# Side-chain choices in a nanobody against a DUF2237 domain-containing protein

The target was a DUF2237 domain-containing protein: MSDDHDDRNVRGEPLSPCCSEPPTGYLRDGCCRHVEEDLGRHEVCAVVTQEFLEYSREQGNDLVTPRPELEFPGLHPGDRWCLCIGRWLEAKEEGVAPPVDLSATNEAVLETVEMETLEAYAAED

The starting binder was a nanobody, numbered sequentially along its chain: QVQLQESGGGLVQPGGSLRLSCAASGFTSWYYFMNWVRQAPEKGLEWVSAINWKNGNTYYKDSVKGRFTVSRDNAKNTLYLQMNSLKPEDAAQYYCAKIEPGIFGSTIYRGQGTQVTVSS

Predicted complex (target, then binder):
């Protein structure tokens, strides 16, 4: 039986992995899980863009610089990553929010973001 | 540096109301969200509510929607939480917090908190 990680995506389906290498997510298991202790709520699976990465770095969210102590190699445009809801919303208000992989985005995000908004940013695969 | 001080907690009966305040200083506008979080004895911090300081949009944990209202007064650098229809499960130490989300975790700046007790 799976562990107690039975999260669902915003469509009500089982949560798909976001990125397994390096493993994203608060639990570092590749999935954008809802974890009560994760107050940043790394629940939005985003397909990061150059514009987002540059903007977010300027806002203190540096996803580009490698962090060997965290086993984080730095992201490049096109990589998938579990973003904090607040960082995604911050980017959206400035017109630079990256596309969202809905199958890998946690349904808990719907407490904060309307489904229609997420659908408008759905990544094409 | 961010400094936060919560006030307005107290003892209230179930169904009662309380208004919490948070005086903020050292706040920067580069990350716009301010939060209310709470901690019951022997439990971790639980997110309750947030407000986008720039545009005033508000966000709530499902269990408090319709009962709690977060607001701000930018001129006074003050964040408020109006809590109505209080339940025993709302009893906790309440903190206002700036949560700086990171790659995997977060840095949390918070004050000393203010206690909310819902008695019988």
């Amino acid at each position: 039986m799976s562990d107690d990680h039975d999260d669902r995506n915003v469509r009500g389906e089982p949560l798909s992995p976001c990125c397994s290498e390096p493993p994203t997510g608060y639990l570092r298991d590749g999935c954008c899980r809802h974890v009560e202790e994760d107050l940043g709520r790394h629940e939005v699976c985003a397909v990061v863009t150059q514009e987002f990465l540059e903007y977010s770095r300027e806002q203190g969210n540096d996803l580009v610089t490698p962090r060997p102590e965290l086993e984080f190699p730095g992201l490049h445009p096109g990589d998938r990553w579990c973003l904090c809801i607040g960082r995604w919303l911050e980017a959206k208000e400035e017109g630079v929010a990256p596309p969202v992989d809905l199958s890998a985005t946690n349904e808990a995000v719907l407490e904060t973001v309307e489904m229609e908004t997420l659908e408008a940013y759905a990544a094409e695969d | 540096q961010v400094q936060l001080q919560e006030s307005g907690g107290g003892l209230v009966q179930p169904g009662g109301s309380l208004r919490l305040s948070c005086a903020a200083s050292g706040f920067t506008s580069w990350y716009y969200f301010m939060n209310w979080v709470r901690q019951a004895p022997e439990k971790g911090l639980e997110w309750v509510s947030a407000i986008n300081w720039k545009n005033g949009n508000t966000y709530y944990k499902d269990s408090v929607k319709g009962r709690f209202t977060v607001s701000r007064d930018n001129a006074k650098n003050t964040l408020y939480l109006q809590m109505n229809s209080l339940k025993p499960e709302d009893a906790a130490q309440y903190y206002c917090a700036k949560i700086e989300p990171g790659i995997f975790g977060s840095t949390i700046y918070r004050g000393q908190g203010t206690q909310v007790t819902v008695s019988s």

Every structure and binding outcome here came from a computed prediction rather than a measurement.

## CDR1 and the target's helices

The first step was Y32W, in the binder's CDR1 loop, where Tyr32 only grazed the target's helical Glu93 and Glu94. With Y32W, the binder was expected to bind much more tightly. Trp32 packed against both glutamates and Glu90, probably because its larger ring could cover the nonpolar stems of their side chains. This design became the baseline.

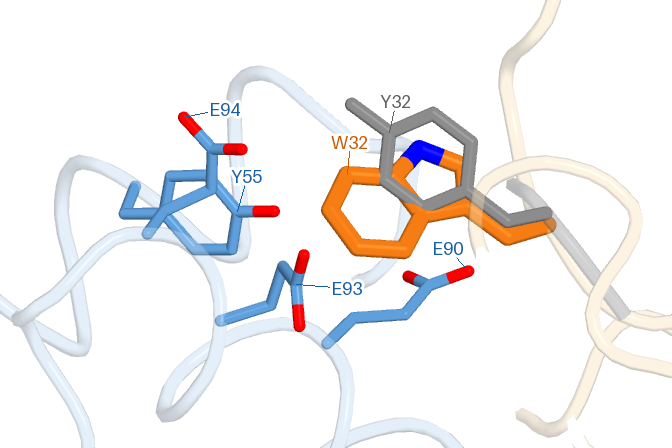
Y32W, with the old side chain in gray, the new in orange, and target residues Tyr55, Glu90, Glu93 and Glu94 in blue. The close-ups each come from a single predicted structure, whose polar contacts are dashed; the text goes by what most predictions agree on, which may be fewer bonds.

Next, W30S replaced a tryptophan that lay against the target's Glu58 and Gln59. The prediction was a probable improvement. Ser30 formed a hydrogen bond to Gln59, suggesting that a small polar group suited this polar patch better than a bulky ring. The edit joined Y32W in the baseline.

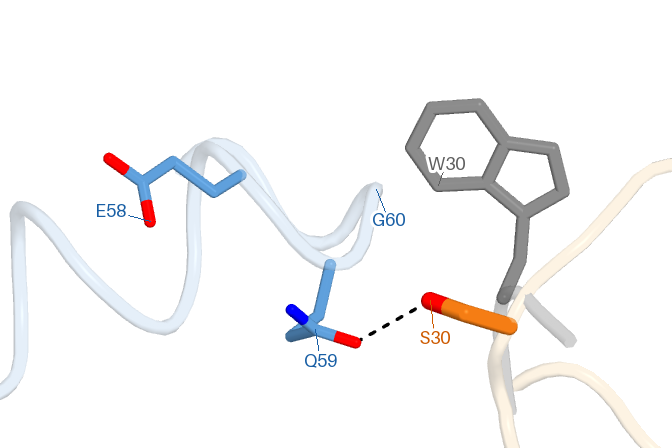
W30S beside target residues Glu58, Gln59 and Gly60.

S30R and F33V were made together. Ser30 had bonded to the target's Gln59, while Phe33 rested on its Gly86 and Leu89. The pair was predicted to weaken binding greatly, and the variant could not be placed reliably on the target. Arginine may have been too long or valine too short, but their effects could not be separated. Neither was kept.

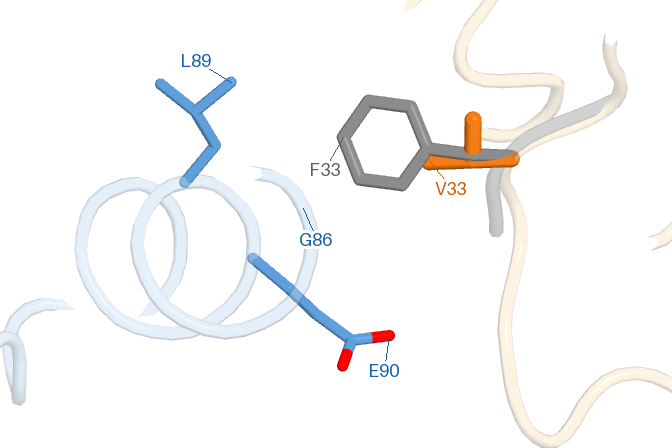
F33V, with the variant laid onto the earlier design's pose near target residues Gly86, Leu89 and Glu90.

## The target's Leu39 loop and helical face

In CDR3, S106Y and I108L changed a serine that skimmed the target's Gly40 and His42 and an isoleucine that packed against its Leu39. With both edits, the binder was expected to bind more tightly. Tyr106 lay along target residues Asp38, Leu39 and Gly40 and hydrogen-bonded to the backbone of Glu37. The backbone of binder Gly105 also gained a bond to His42. Leu108 scarcely reached Leu39, although contacts alone could not apportion the gain between the edits. Both were carried forward.

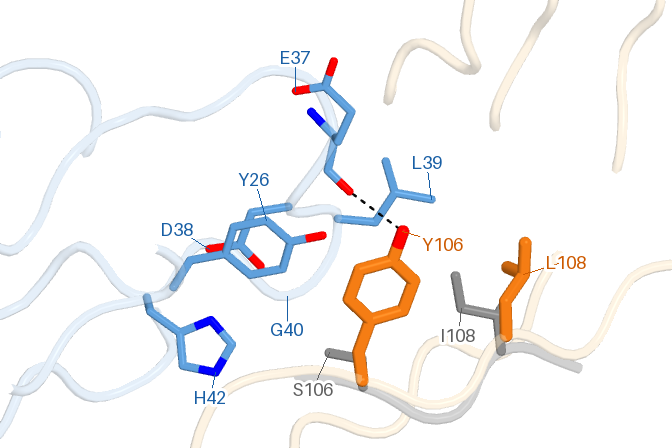
S106Y and I108L with target residues Glu37, Asp38, Leu39, Gly40 and His42.

W32G removed the ring that covered the target's Glu90 and Glu94. The computed outcome was a probable impairment. Gly32 held no stable contact, and the salt bridge from binder Lys54 to Glu94 disappeared. The binder's Asn52, Asn57 and Tyr59 gained hydrogen bonds to target Glu93, but these apparently did not offset the losses. Trp32 stayed.

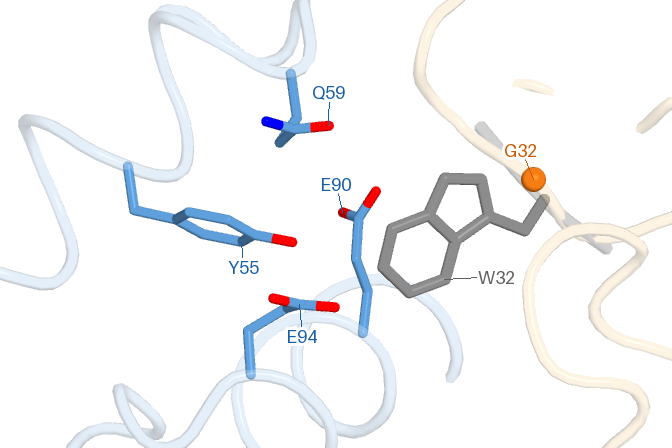
W32G near target residues Tyr55, Gln59, Glu90 and Glu94.

F33S put serine in place of the ring resting on the target's Gly86 and Leu89. This edit was predicted to weaken binding. Ser33 found no steady partner. Binder Trp32 exchanged its contact with target Glu94 for one with Gly86, and binder Ile103 reached target Leu63. Glycine leaves room on a helix surface for a ring to lie close, and serine was probably too small to fill that space. The baseline was unchanged.

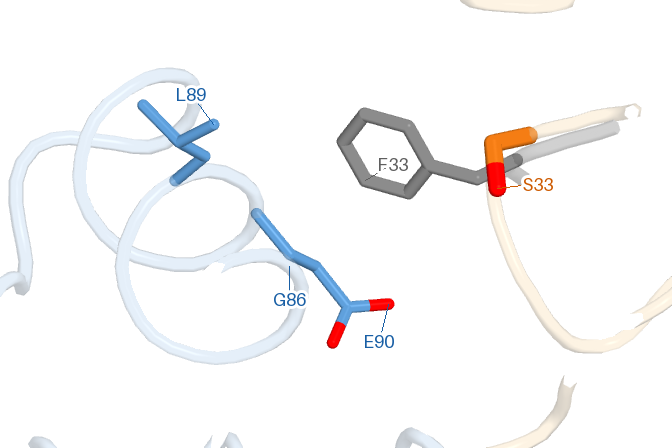
F33S opposite target residues Gly86, Leu89 and Glu90.

Y106R replaced the tyrosine that lined the target's loop from Glu37 to Gly40. With Y106R, the binder was expected to bind much less tightly, and no dependable pose emerged to explain why. A positive charge might seem suited to an acidic loop, but tyrosine had engaged it through packing and a backbone bond, which flexible arginine perhaps could not reproduce. Tyr106 was retained.

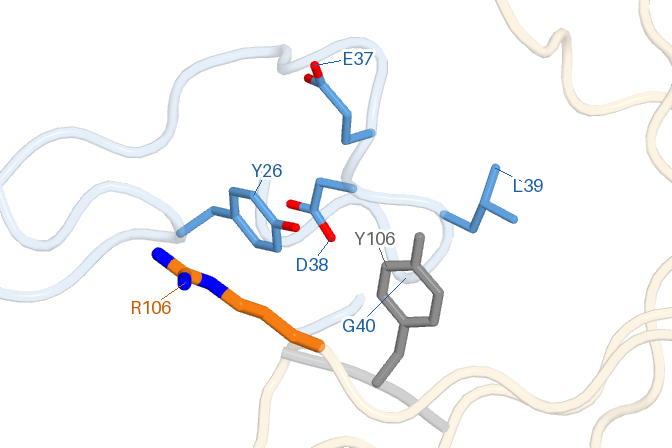
Y106R with target residues Tyr26, Glu37, Asp38, Leu39 and Gly40.

S30D was then paired with P101S. Ser30 had bonded to the backbone of target Gln59, while Pro101 packed against target Cys84 and Arg87 and bonded to the latter through its own backbone. The prediction indicated a probable impairment. Asp30 made no lasting contact. Ser101 kept the Cys84 contact and the backbone bond but no longer packed against Arg87, and binder Tyr31 lost its hold on target Gly86 and Arg87. Either edit could have been responsible, and both were dropped.

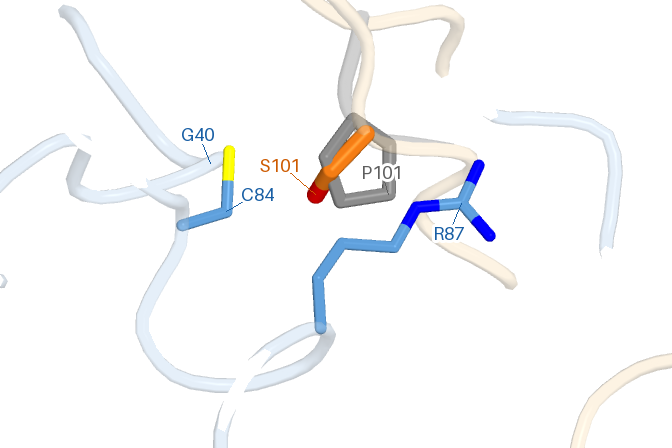
P101S among target residues Gly40, Cys84 and Arg87.

## The helical surface around Leu89 and Thr112

The next step combined Y59R in CDR2 with G102K in CDR3. Tyr59 had lain against the target's Leu89 and Thr112, and the Gly102 backbone had bonded to its His42. Together the edits were predicted to weaken binding greatly.

Lys102 preserved the backbone bond. Arg59 kept Thr112 and formed a salt bridge with target Glu111, but it lost Leu89 and approached the target's positively charged Arg41. In the binder's framework, Asp62 lost its bond and packing with Glu111, and Trp47 replaced Leu45 against target Leu39. Repulsion and lost packing may have outweighed the salt bridge, though a cost from lysine could not be excluded. Neither edit was kept.

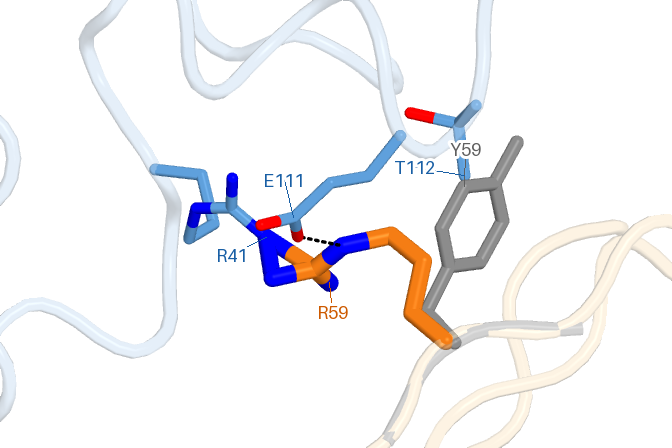
Y59R, with the old binder laid onto the new pose near target residues Arg41, Glu111 and Thr112.

W32N substituted a small amide for the ring on the target's Glu90 and Glu94. With W32N, the binder was expected to bind less tightly. Like glycine, Asn32 made no persistent contact, and the same hydrogen bonds to target Glu93 appeared. This time the binder's Lys54 salt bridge was not lost, pointing to missing ring packing as the likely common cause. The baseline stood.

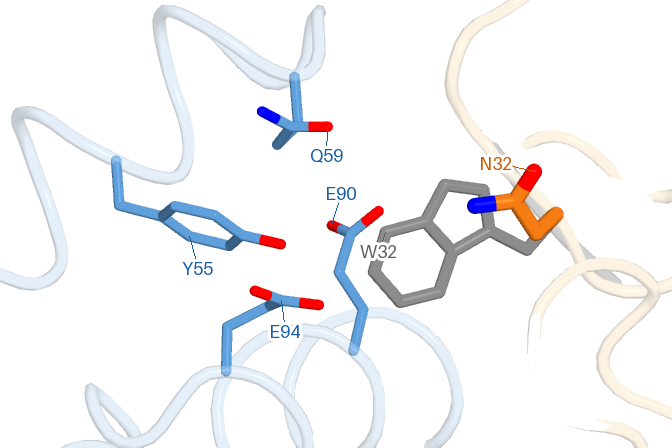
W32N beside target residues Tyr55, Gln59, Glu90 and Glu94.

Y59H shortened the aromatic side chain spanning the target's Leu89 and Thr112. The modelled result was a probable impairment. His59 kept only Thr112. Elsewhere, binder Ser30, Trp32 and Lys61 gained interactions with target Gln59, Glu90 and Glu111, respectively. Both replacements of Tyr59 had lost Leu89, suggesting that this hydrophobic contact mattered. Tyrosine stayed.

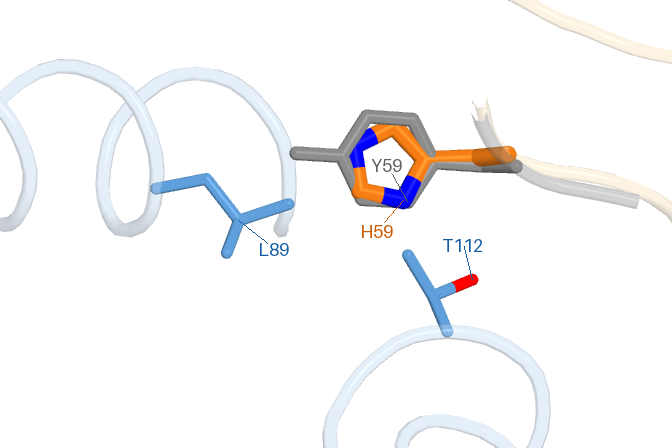
Y59H with target residues Leu89 and Thr112.

## The rings of CDR3 and CDR1

F104H altered a phenylalanine nestled against the target's Arg28, Phe72 and Trp81. The edit was predicted to weaken binding. His104 retained Arg28 and Trp81, touched target Thr24 and hydrogen-bonded to the backbone of target Pro23, but lost Phe72. This aromatic patch probably suited a nonpolar ring better than a smaller, polar one. Phe104 remained.

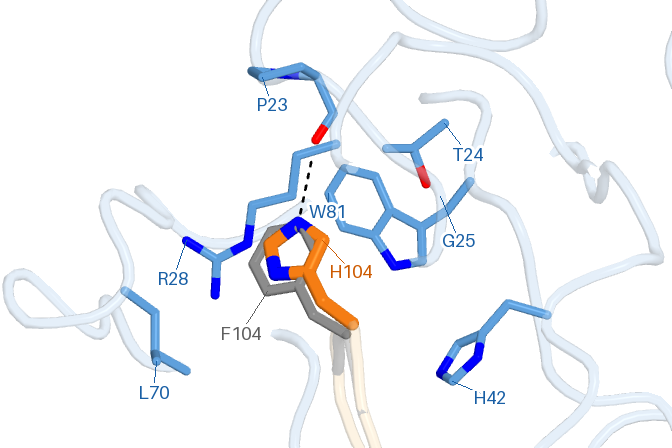
F104H among target residues Pro23, Thr24, Arg28 and Trp81.

Y106F removed the hydroxyl from the tyrosine that bonded to the target's Glu37 backbone and covered Asp38 through Gly40. With Y106F, the binder was expected to bind about as tightly. Phe106 lost the bond, preserved the packing and also met target Tyr26. Set beside the arginine result, this suggested that the ring mattered more than its hydroxyl. The baseline kept tyrosine.

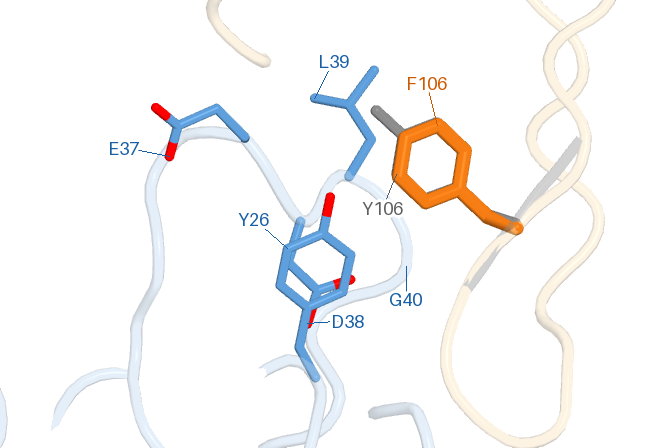
Y106F alongside target residues Tyr26, Glu37, Asp38, Leu39 and Gly40.

F33K introduced a charged chain where phenylalanine met the target's Gly86 and Leu89. The prediction was a probable impairment, and a large one. Lys33 settled on no target residue. Binder Tyr31 also lost target Gly86 and Arg87, and Trp32 lost Glu94. Phe33 therefore seemed both to cover a nonpolar spot and to support its CDR1 neighbours. It was retained.

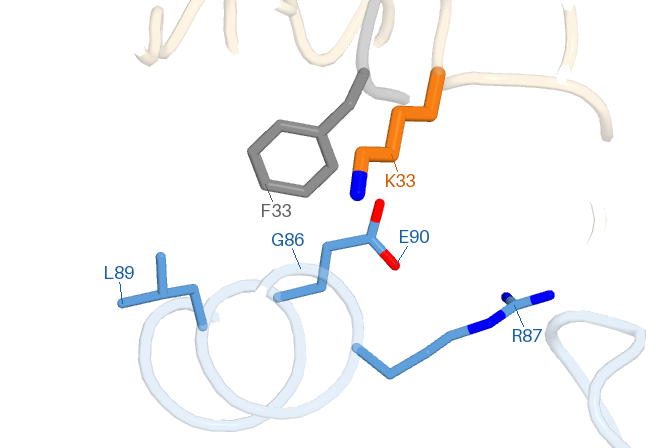
F33K near target residues Gly86, Arg87, Leu89 and Glu90.

P101W placed a large ring where compact proline sat against the target's Cys84 and Arg87. This edit was predicted to weaken binding greatly. Trp101 kept proline's contacts and added target Gly40 and Gly86. However, binder Tyr31 lost Gly86 and Arg87, and binder Ile99 lost target Leu39. Tryptophan probably crowded these neighbours, and the loop may also have missed proline's rigidity. The edit was set aside.

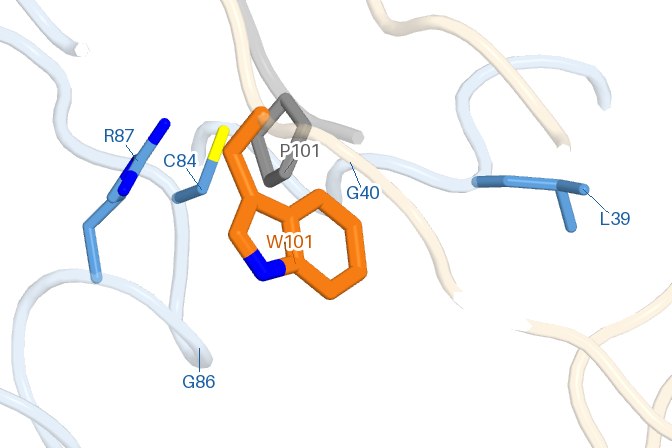
P101W with target residues Leu39, Gly40, Cys84, Gly86 and Arg87.

## The whole interface

The best design carried W30S, Y32W, S106Y and I108L, and was predicted to bind much more tightly than the starting nanobody.

Its sequence was: QVQLQESGGGLVQPGGSLRLSCAASGFTSSYWFMNWVRQAPEKGLEWVSAINWKNGNTYYKDSVKGRFTVSRDNAKNTLYLQMNSLKPEDAAQYYCAKIEPGIFGYTLYRGQGTQVTVSS

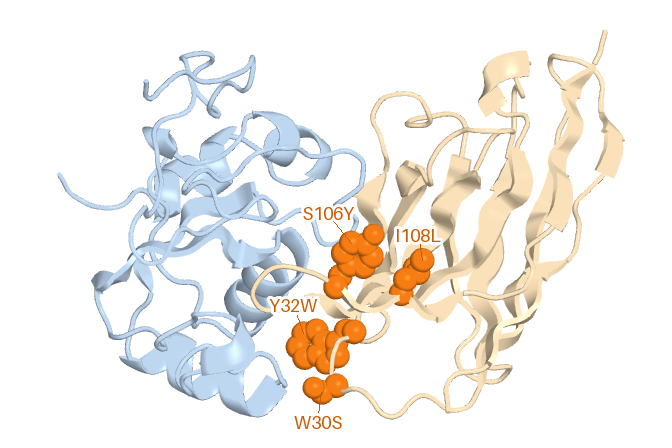
The final complex, with the target in pale blue, the binder in pale orange and side chains that differ from the start as orange spheres.

Against the target's helices, the predictions favored aromatic binder residues: Trp32 over Glu90 and Glu94, Phe33 on Gly86 and Leu89, and Tyr59 across Leu89 and Thr112. Beside target Gln59, they preferred small, polar Ser30 to tryptophan.

In CDR3, they favored compact Pro101 against the target's Cys84 and Arg87, nonpolar Phe104 against its Phe72 and Trp81, and either tyrosine or phenylalanine at binder position 106 along its Leu39 loop.

The predictions argued against shrinking these aromatic side chains, adding bulk at binder position 101, or trading rings for positive charges, even near acidic target residues. New hydrogen bonds or salt bridges did not rescue variants that gave up this aromatic packing.